# Designing a minibinder for deoxynogalonate monooxygenase

The target is a bacterial deoxynogalonate monooxygenase.

Target sequence: MPGFEELDPKVTLADQFKTEEGPVVLVNLFTVDANEEDALVKAWSHDAAFMKTQPGYISTQLHKGIAGSSTFVNYAVWKDVESFRNAFTHPEFQHRIAQYPRTAIAKPHLFKKLAVDDHCVA

Starting binder sequence: GDDDDEEELKKNPQKFIEYYFELMSDLKEYAEKGDFKDKKLRKKAKEMYEEFKEALQQPFPPNLEYDEDGEVIEEYVKELKKAAKLLKKLKKAD

The predicted pose of the binder on its target:
Amino acid sequence: MPGFEELDPKVTLADQFKTEEGPVVLVNLFTVDANEEDALVKAWSHDAAFMKTQPGYISTQLHKGIAGSSTFVNYAVWKDVESFRNAFTHPEFQHRIAQYPRTAIAKPHLFKKLAVDDHCVA
Amino acid sequence: GDDDDEEELKKNPQKFIEYYFELMSDLKEYAEKGDFKDKKLRKKAKEMYEEFKEALQQPFPPNLEYDEDGEVIEEYVKELKKAAKLLKKLKKAD
């Protein structure tokens, strides 16, 4: 991974790894130089192939920023923090994220779905 | 002990990576919230945490290298051991 940035510096991904919660949603926001967009998608596809084999994987969806934006969002659902942490710290995953283009910056963070009356369910 | 932990981390890359993230979180907490009489110790915690944070911004921190036996190279293990030793001092001083 060329760069990681914390979405919330007060509660980092490492801090979240210490919790016991499930299900969780990984939201990973990417930015990259425009000339490296295809390289990012290729690298993402490669690490996603590994992640879908991991215990506790549920689903993933990569989104592209519209209007020519060189941004992406990965929305992925995992059984729990432990399952995601195990996959994320796996040496094979770590090796694959090293193949991302040098201008890529990722902001991964874990969320739980909220139930908000009359609007959404968890 | 520490000597047995070092050999385990060397032979188990996943445990190495998991411990790296744990140390990063613990050092951040002491750097931000530690109440130590020895200001030098708090400053060292901040410096170590900033080093870990910077490593995450360029290839996976650490960008692990392995020897011919598939073990994490000694240089990375030694760096993690320095951070773990500092954390032990911080925990005793808290």

Every structure here, and every gain, loss or lack of change in binding, is a computed estimate rather than a measurement.

## The binder's helices and the loop after helix 3

What do Pro13→Val and Ser25→Gly do in the binder's helix 2? Pro13 rests on target Pro91, while Ser25 touches target Ala14 and hydrogen bonds to target Asp15 and Lys18.

Result: Computed binding goes down sharply, and the starting design remains the incumbent. The candidate has no reliable placement on the target. Glycine removes a hydrogen-bonding hydroxyl and tends to loosen helices, though valine may share the blame.

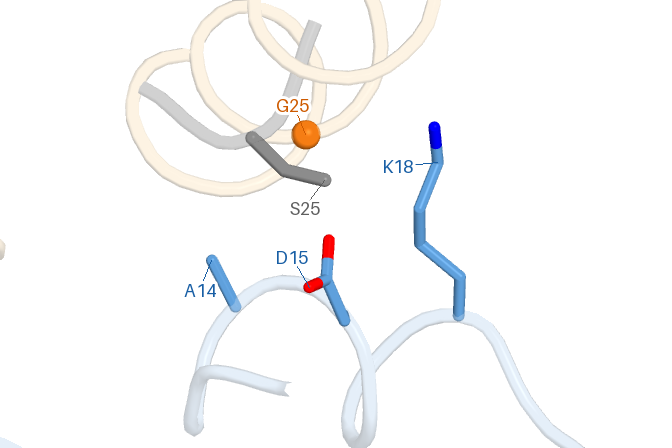
Ser25→Gly beside target Ala14, Asp15 and Lys18, with the old side chain gray, the new one orange and target residues blue. Throughout, dashed lines are the polar contacts of just the one model drawn; the text follows the consensus of the predictions, so the two can differ.

What follows from Asp26→Lys with Leu56→Met? Binder Asp26 forms a salt bridge with target Lys18, and Leu56, in the binder's helix 3, grazes target Met1 and Phe4.

Result: The candidate scores far below the incumbent, with no dependable bound structure. Putting a positive charge opposite target Lys18 probably turns attraction into repulsion, although neither mutation is tested alone.

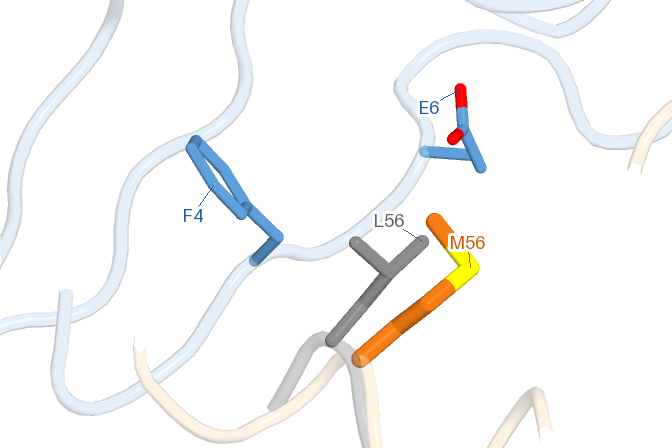
Leu56→Met near target Phe4 and Glu6, with the candidate overlaid on the earlier design's pose.

How does the binder respond to Pro61→Leu and Pro62→Ala? Both prolines lie in the loop after helix 3 and make no lasting contact with the target.

Result: Computed binding goes up by a large margin, and this candidate becomes the incumbent. Leu61 lies against target Gln94, and Ala62 brushes target Gln94, His95 and Ala98. Binder Gln57 also gains a hydrogen bond to the backbone of target Phe4. Proline restricts backbone shape, so removing the pair may let the loop settle against the target helix.

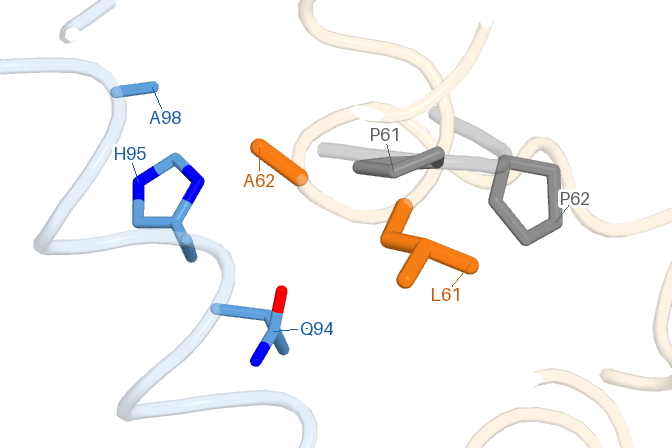
Pro61→Leu and Pro62→Ala near target Gln94, His95 and Ala98, with the earlier binder overlaid on the candidate's pose.

What about Pro13→Val with Ile17→Phe? In the binder's helix 2, Pro13 meets target Pro91, and Ile17 nestles against target Thr89, Pro91 and Gln94.

Result: Computed binding goes down steeply, and no convincing complex emerges. The aromatic ring may be too bulky for the space isoleucine fills. However, both candidates carrying Val13 fare badly, so that residue could also be responsible.

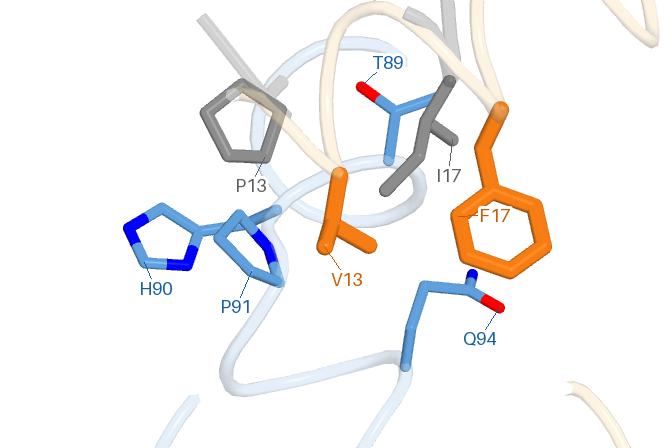
Ile17→Phe and Pro13→Val beside target Thr89, His90, Pro91 and Gln94.

## The target's N-terminal stretch and the surface around Gln94

What does Gln57→Asn do alone? In the binder's helix 3, Gln57 contacts target Gly3 and hydrogen bonds to the backbone of target Phe4.

Result: The candidate scores above the incumbent and replaces it. Asn57 keeps the hydrogen bond but gives up the Gly3 contact. The gain belongs to this mutation, and although the contacts do not explain it, a shorter amide may fit more easily beside the target backbone.

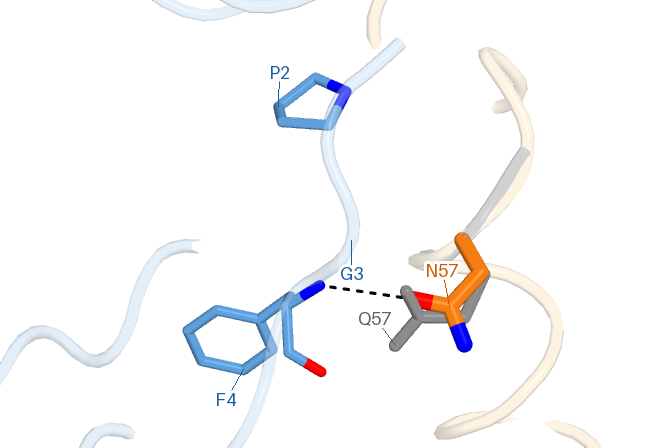
Gln57→Asn beside target Pro2, Gly3 and Phe4.

How do Glu32→Arg, Leu56→Lys and Gln58→Lys fare together? Binder Glu32, in helix 2, skims target Pro9 and Lys10. In helix 3, Leu56 now rests on target Phe4, and Gln58 just reaches target Met1.

Result: Computed binding goes down, so the incumbent stays. Arg32 hydrogen bonds to the backbone of target Pro9, Lys56 keeps the Phe4 contact and adds a salt bridge to target Glu6, and Lys58 remains marginal. Meanwhile, binder Glu29 comes near the similarly charged target Asp15, and binder Pro59 loses its packing against target Met1. These costs may outweigh the new polar bonds.

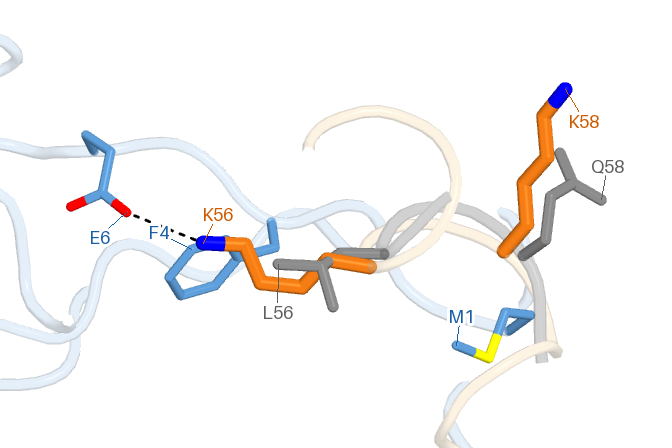
Leu56→Lys and Gln58→Lys beside target Met1, Phe4 and Glu6.

What happens with Ile17→Glu, Lys28→Tyr and Leu56→Tyr? Binder Ile17 contacts target Thr89, Pro91 and Gln94, and Leu56 contacts target Phe4. Lys28, in helix 2, lies along target Thr12, hydrogen bonds to the target's Lys10 backbone and forms a salt bridge with target Asp15.

Result: The candidate scores far below the incumbent and cannot be placed with confidence. Likely costs are a charge in a snug packing site and the loss of the lysine's polar partnerships. Tyr56 cannot be judged separately here.

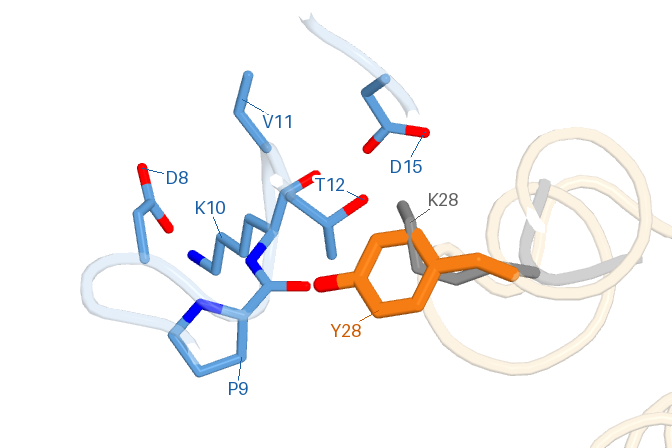
Lys28→Tyr near target Pro9, Lys10, Thr12 and Asp15, with the candidate overlaid on the earlier design's pose.

Where do Glu18→Leu, Leu61→Val and Ala62→Thr lead? Binder Glu18, in helix 2, leans on target Thr89. In the loop, Leu61 meets target Gln94, and Ala62 lightly touches target Gln94, His95 and Ala98.

Result: Computed binding goes down a long way. Leu18 contacts target Arg85 instead of Thr89, Val61 hardly reaches Gln94, and Thr62 sits against target Met1 and Ile97. Binder Asn57 picks up target Gly3, while binder Pro59 leaves target Met1. The new contacts apparently fail to replace those given up.

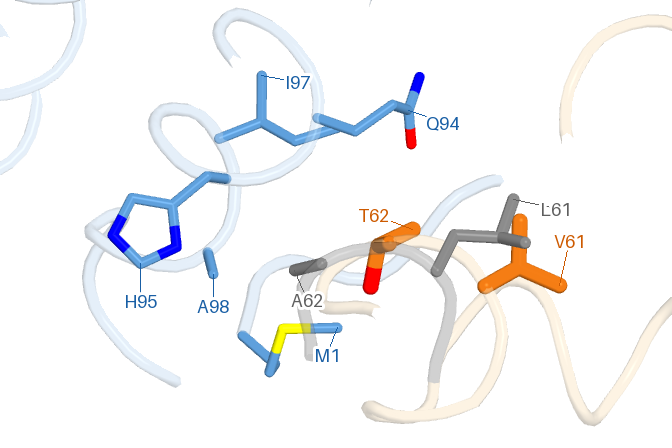
Ala62→Thr and Leu61→Val beside target Met1, Gln94, His95, Ile97 and Ala98.

What is the effect of Ile17→Met with Leu56→Ala? Binder Ile17 spans target Thr89, Pro91 and Gln94, while Leu56 lies on target Phe4.

Result: This pair scores far below the incumbent. Met17 keeps Thr89 and Gln94 but loses Pro91, and Ala56 only grazes target Met1 and Phe4. Thinner nonpolar packing at either or both sites is a plausible cause.

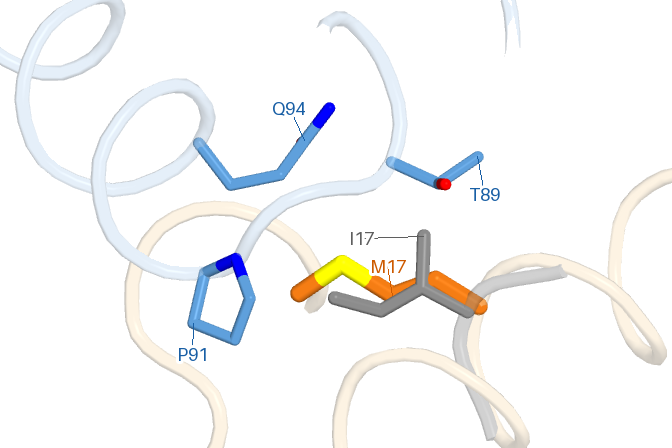
Ile17→Met beside target Thr89, Pro91 and Gln94.

What comes of Glu32→Leu, Pro59→Gln and Ala62→Val? Binder Glu32 brushes target Pro9 and Lys10, loop residue Pro59 rests on target Met1, and Ala62 skims target Gln94, His95 and Ala98.

Result: Computed binding is about unchanged, and the incumbent is kept. Leu32 and Gln59 retain the old contacts, while Val62 fits against target Ile97 and Ala98. Binder Gln14 gains a hydrogen bond to target Thr89, but binder Glu29 approaches the negative target Asp15. These effects may cancel, or each may be minor.

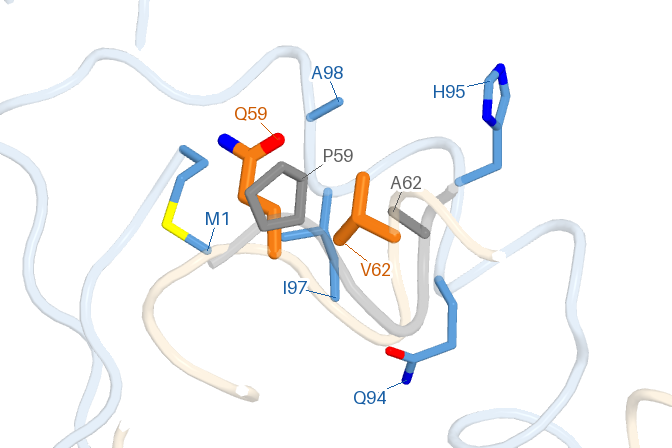
Ala62→Val and Pro59→Gln beside target Met1, Gln94, His95, Ile97 and Ala98.

## The helix 2 face and the patch around target Phe4

How do Ile17→Trp and Ser25→Thr affect the binder? Ile17 sits against target Thr89, Pro91 and Gln94. Ser25 lies against target Ala14 and Asp15 and hydrogen bonds to target Asp15 and Lys18.

Result: Computed binding goes down heavily, leaving the binder's position uncertain. Tryptophan probably overfills the isoleucine's site. Threonine keeps a hydroxyl, but its extra methyl group could crowd the target too.

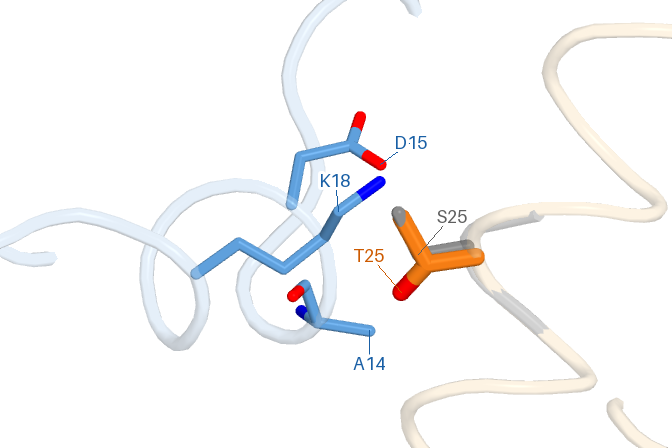
Ser25→Thr near target Ala14, Asp15 and Lys18, with the candidate overlaid on the earlier design's pose.

What if Pro13→Met accompanies Asn57→Lys? Binder Pro13 touches target Pro91, and Asn57 hydrogen bonds to the backbone of target Phe4.

Result: The candidate scores below the incumbent. Met13 still contacts Pro91, whereas Lys57 loses the hydrogen bond and merely brushes target Met1. That loss is a likely cause, though methionine's bulk may matter as well.

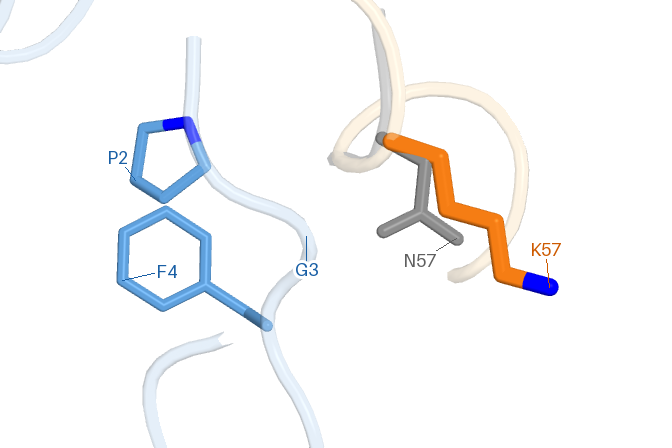
Asn57→Lys beside target Pro2, Gly3 and Phe4.

What do Lys28→Asp and Pro59→Tyr bring? Binder Lys28 engages the target's Lys10 backbone, Thr12 and Asp15, while Pro59 lies against target Met1.

Result: Computed binding goes down sharply. Asp28 only skims target Pro9 and Thr12, with neither the salt bridge nor the hydrogen bond. Tyr59 contacts target Met1 and Pro2, and binder Gln58 meets target Phe4, but binder Asn57 loses its hydrogen bond. Reversing the charge that paired with target Asp15 is probably costly, although the rearrangement near Phe4 may contribute.

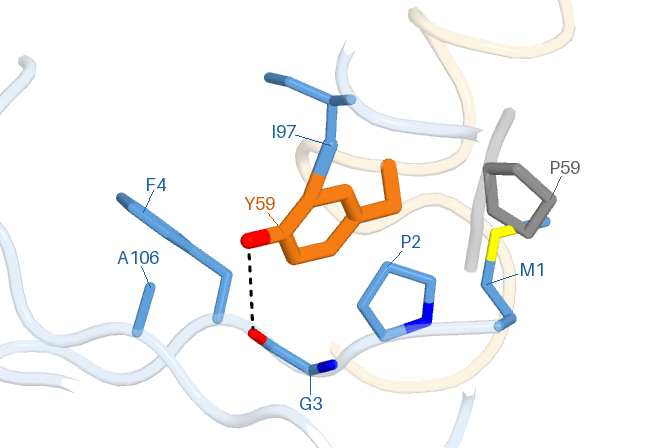
Pro59→Tyr near target Met1, Pro2, Gly3 and Phe4, with the earlier binder overlaid on the candidate's pose.

How does Pro13→Ala fare alongside Leu56→Tyr? Binder Pro13 rests on target Pro91, and Leu56 on target Phe4.

Result: Computed binding goes up, and both mutations enter the incumbent. Ala13 preserves the Pro91 contact, and Tyr56 reaches target Phe88 as well as Phe4. Alanine suits a helix and tyrosine may suit this aromatic patch, so either could help. The earlier drop with Tyr56 therefore probably reflects its companions, Glu17 and Tyr28.

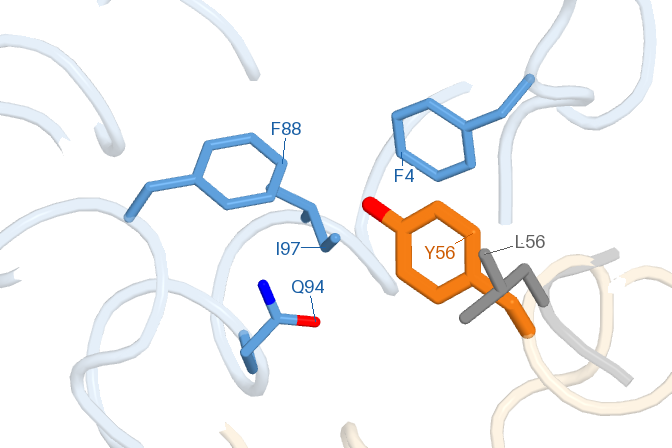
Leu56→Tyr beside target Phe4, Phe88, Gln94 and Ile97.

## The rim of the interface

What does Glu32→Phe do by itself? In the incumbent, Glu32 makes only glancing contact with target Pro9.

Result: The candidate scores about level with the incumbent and is not carried forward. Phe32 finds no stable partner, suggesting that this position is too peripheral for a nonpolar side chain to help.

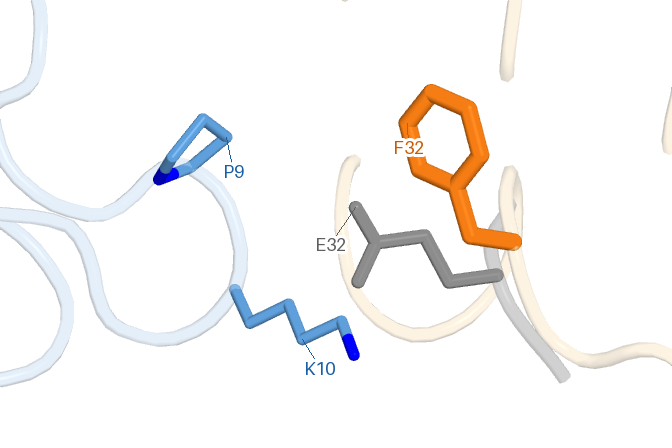
Glu32→Phe near target Pro9 and Lys10.

What follows from Met24→Glu, Pro59→Gly and Asp69→Asn? Binder Met24, in helix 2, grazes target Ala14. Among the binder's loop residues, Pro59 now just brushes target Met1, and Asp69 has no persistent target contact.

Result: The candidate scores above the incumbent and takes its place. Glu24 sits near the likewise negative target Glu6, Gly59 skims target Met1 and Pro2, and Asn69 remains without a partner. Binder Lys28 gains packing against target Lys10 and Asp15, as does binder Lys53 against target Glu6. Binder Asn57 loses its earlier hydrogen bond to target Phe4, and the backbone of binder Ala62 loses one to target His95. Closer lysine packing may help, but these mixed changes do not clearly explain the gain.

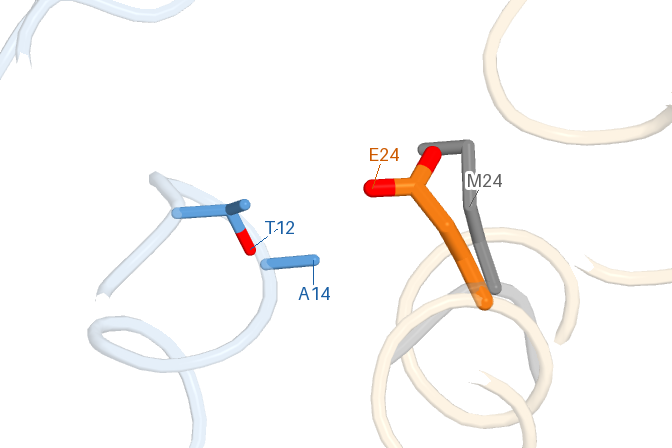
Met24→Glu near target Thr12 and Ala14.

## The whole interface

This last candidate is the best overall, with computed binding far above the start and a confidently predicted interface. It carries Pro13→Ala, Met24→Glu, Leu56→Tyr, Gln57→Asn, Pro59→Gly, Pro61→Leu, Pro62→Ala and Asp69→Asn.

Final binder sequence: GDDDDEEELKKNAQKFIEYYFELESDLKEYAEKGDFKDKKLRKKAKEMYEEFKEAYNQGFLANLEYDENGEVIEEYVKELKKAAKLLKKLKKAD

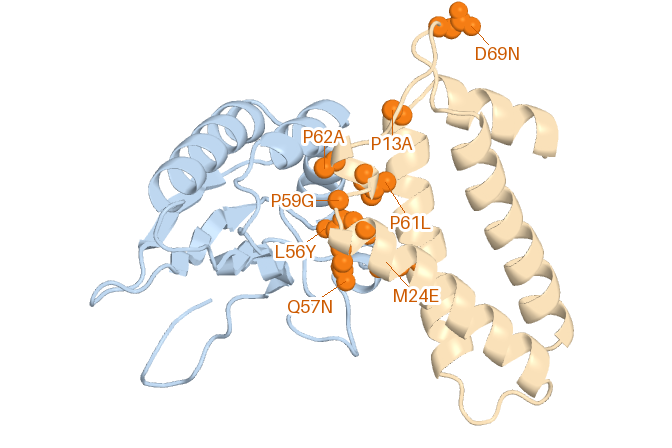
The whole final complex, with the target pale blue, the binder pale orange and side chains that differ from the start as orange spheres.

The predictions favor a binder whose helix 2 combines close packing with matched polar groups. Binder Ala13, Gln14, Ile17 and Glu18 cover the target surface around Thr89 and Pro91, with Gln14 hydrogen bonding to target Thr89 and the Asn86 backbone. Binder Phe21, never varied, lays its ring against target Ala14, Phe17, Phe88 and Thr89. Further along, the binder offers a small hydroxyl at Ser25 for target Asp15 and Lys18, an acid at Asp26 for target Lys18, and a base at Lys28 for target Asp15.

In helix 3, the predictions favor a large, uncharged side chain such as Tyr56 against target Phe4, with binder Lys53 forming a salt bridge to target Glu6. Asparagine is preferred at position 57, where it ends up contacting Phe4 and making a backbone-to-backbone hydrogen bond with it. The following loop does well with Leu61 and Ala62 in place of prolines, and in the final model Ala62 meets target Ile97 and Ala98 while binder Asn63 meets target Met1.

The predictions argue against replacing binder Ile17 or Ser25, reversing the charges at 26 or 28, putting valine at 13 or shrinking 56 to alanine, though each warning rests on combined mutations. They show no clear reward for a nonpolar residue at 32, and they tend to disfavor new contacts that come at the expense of established ones.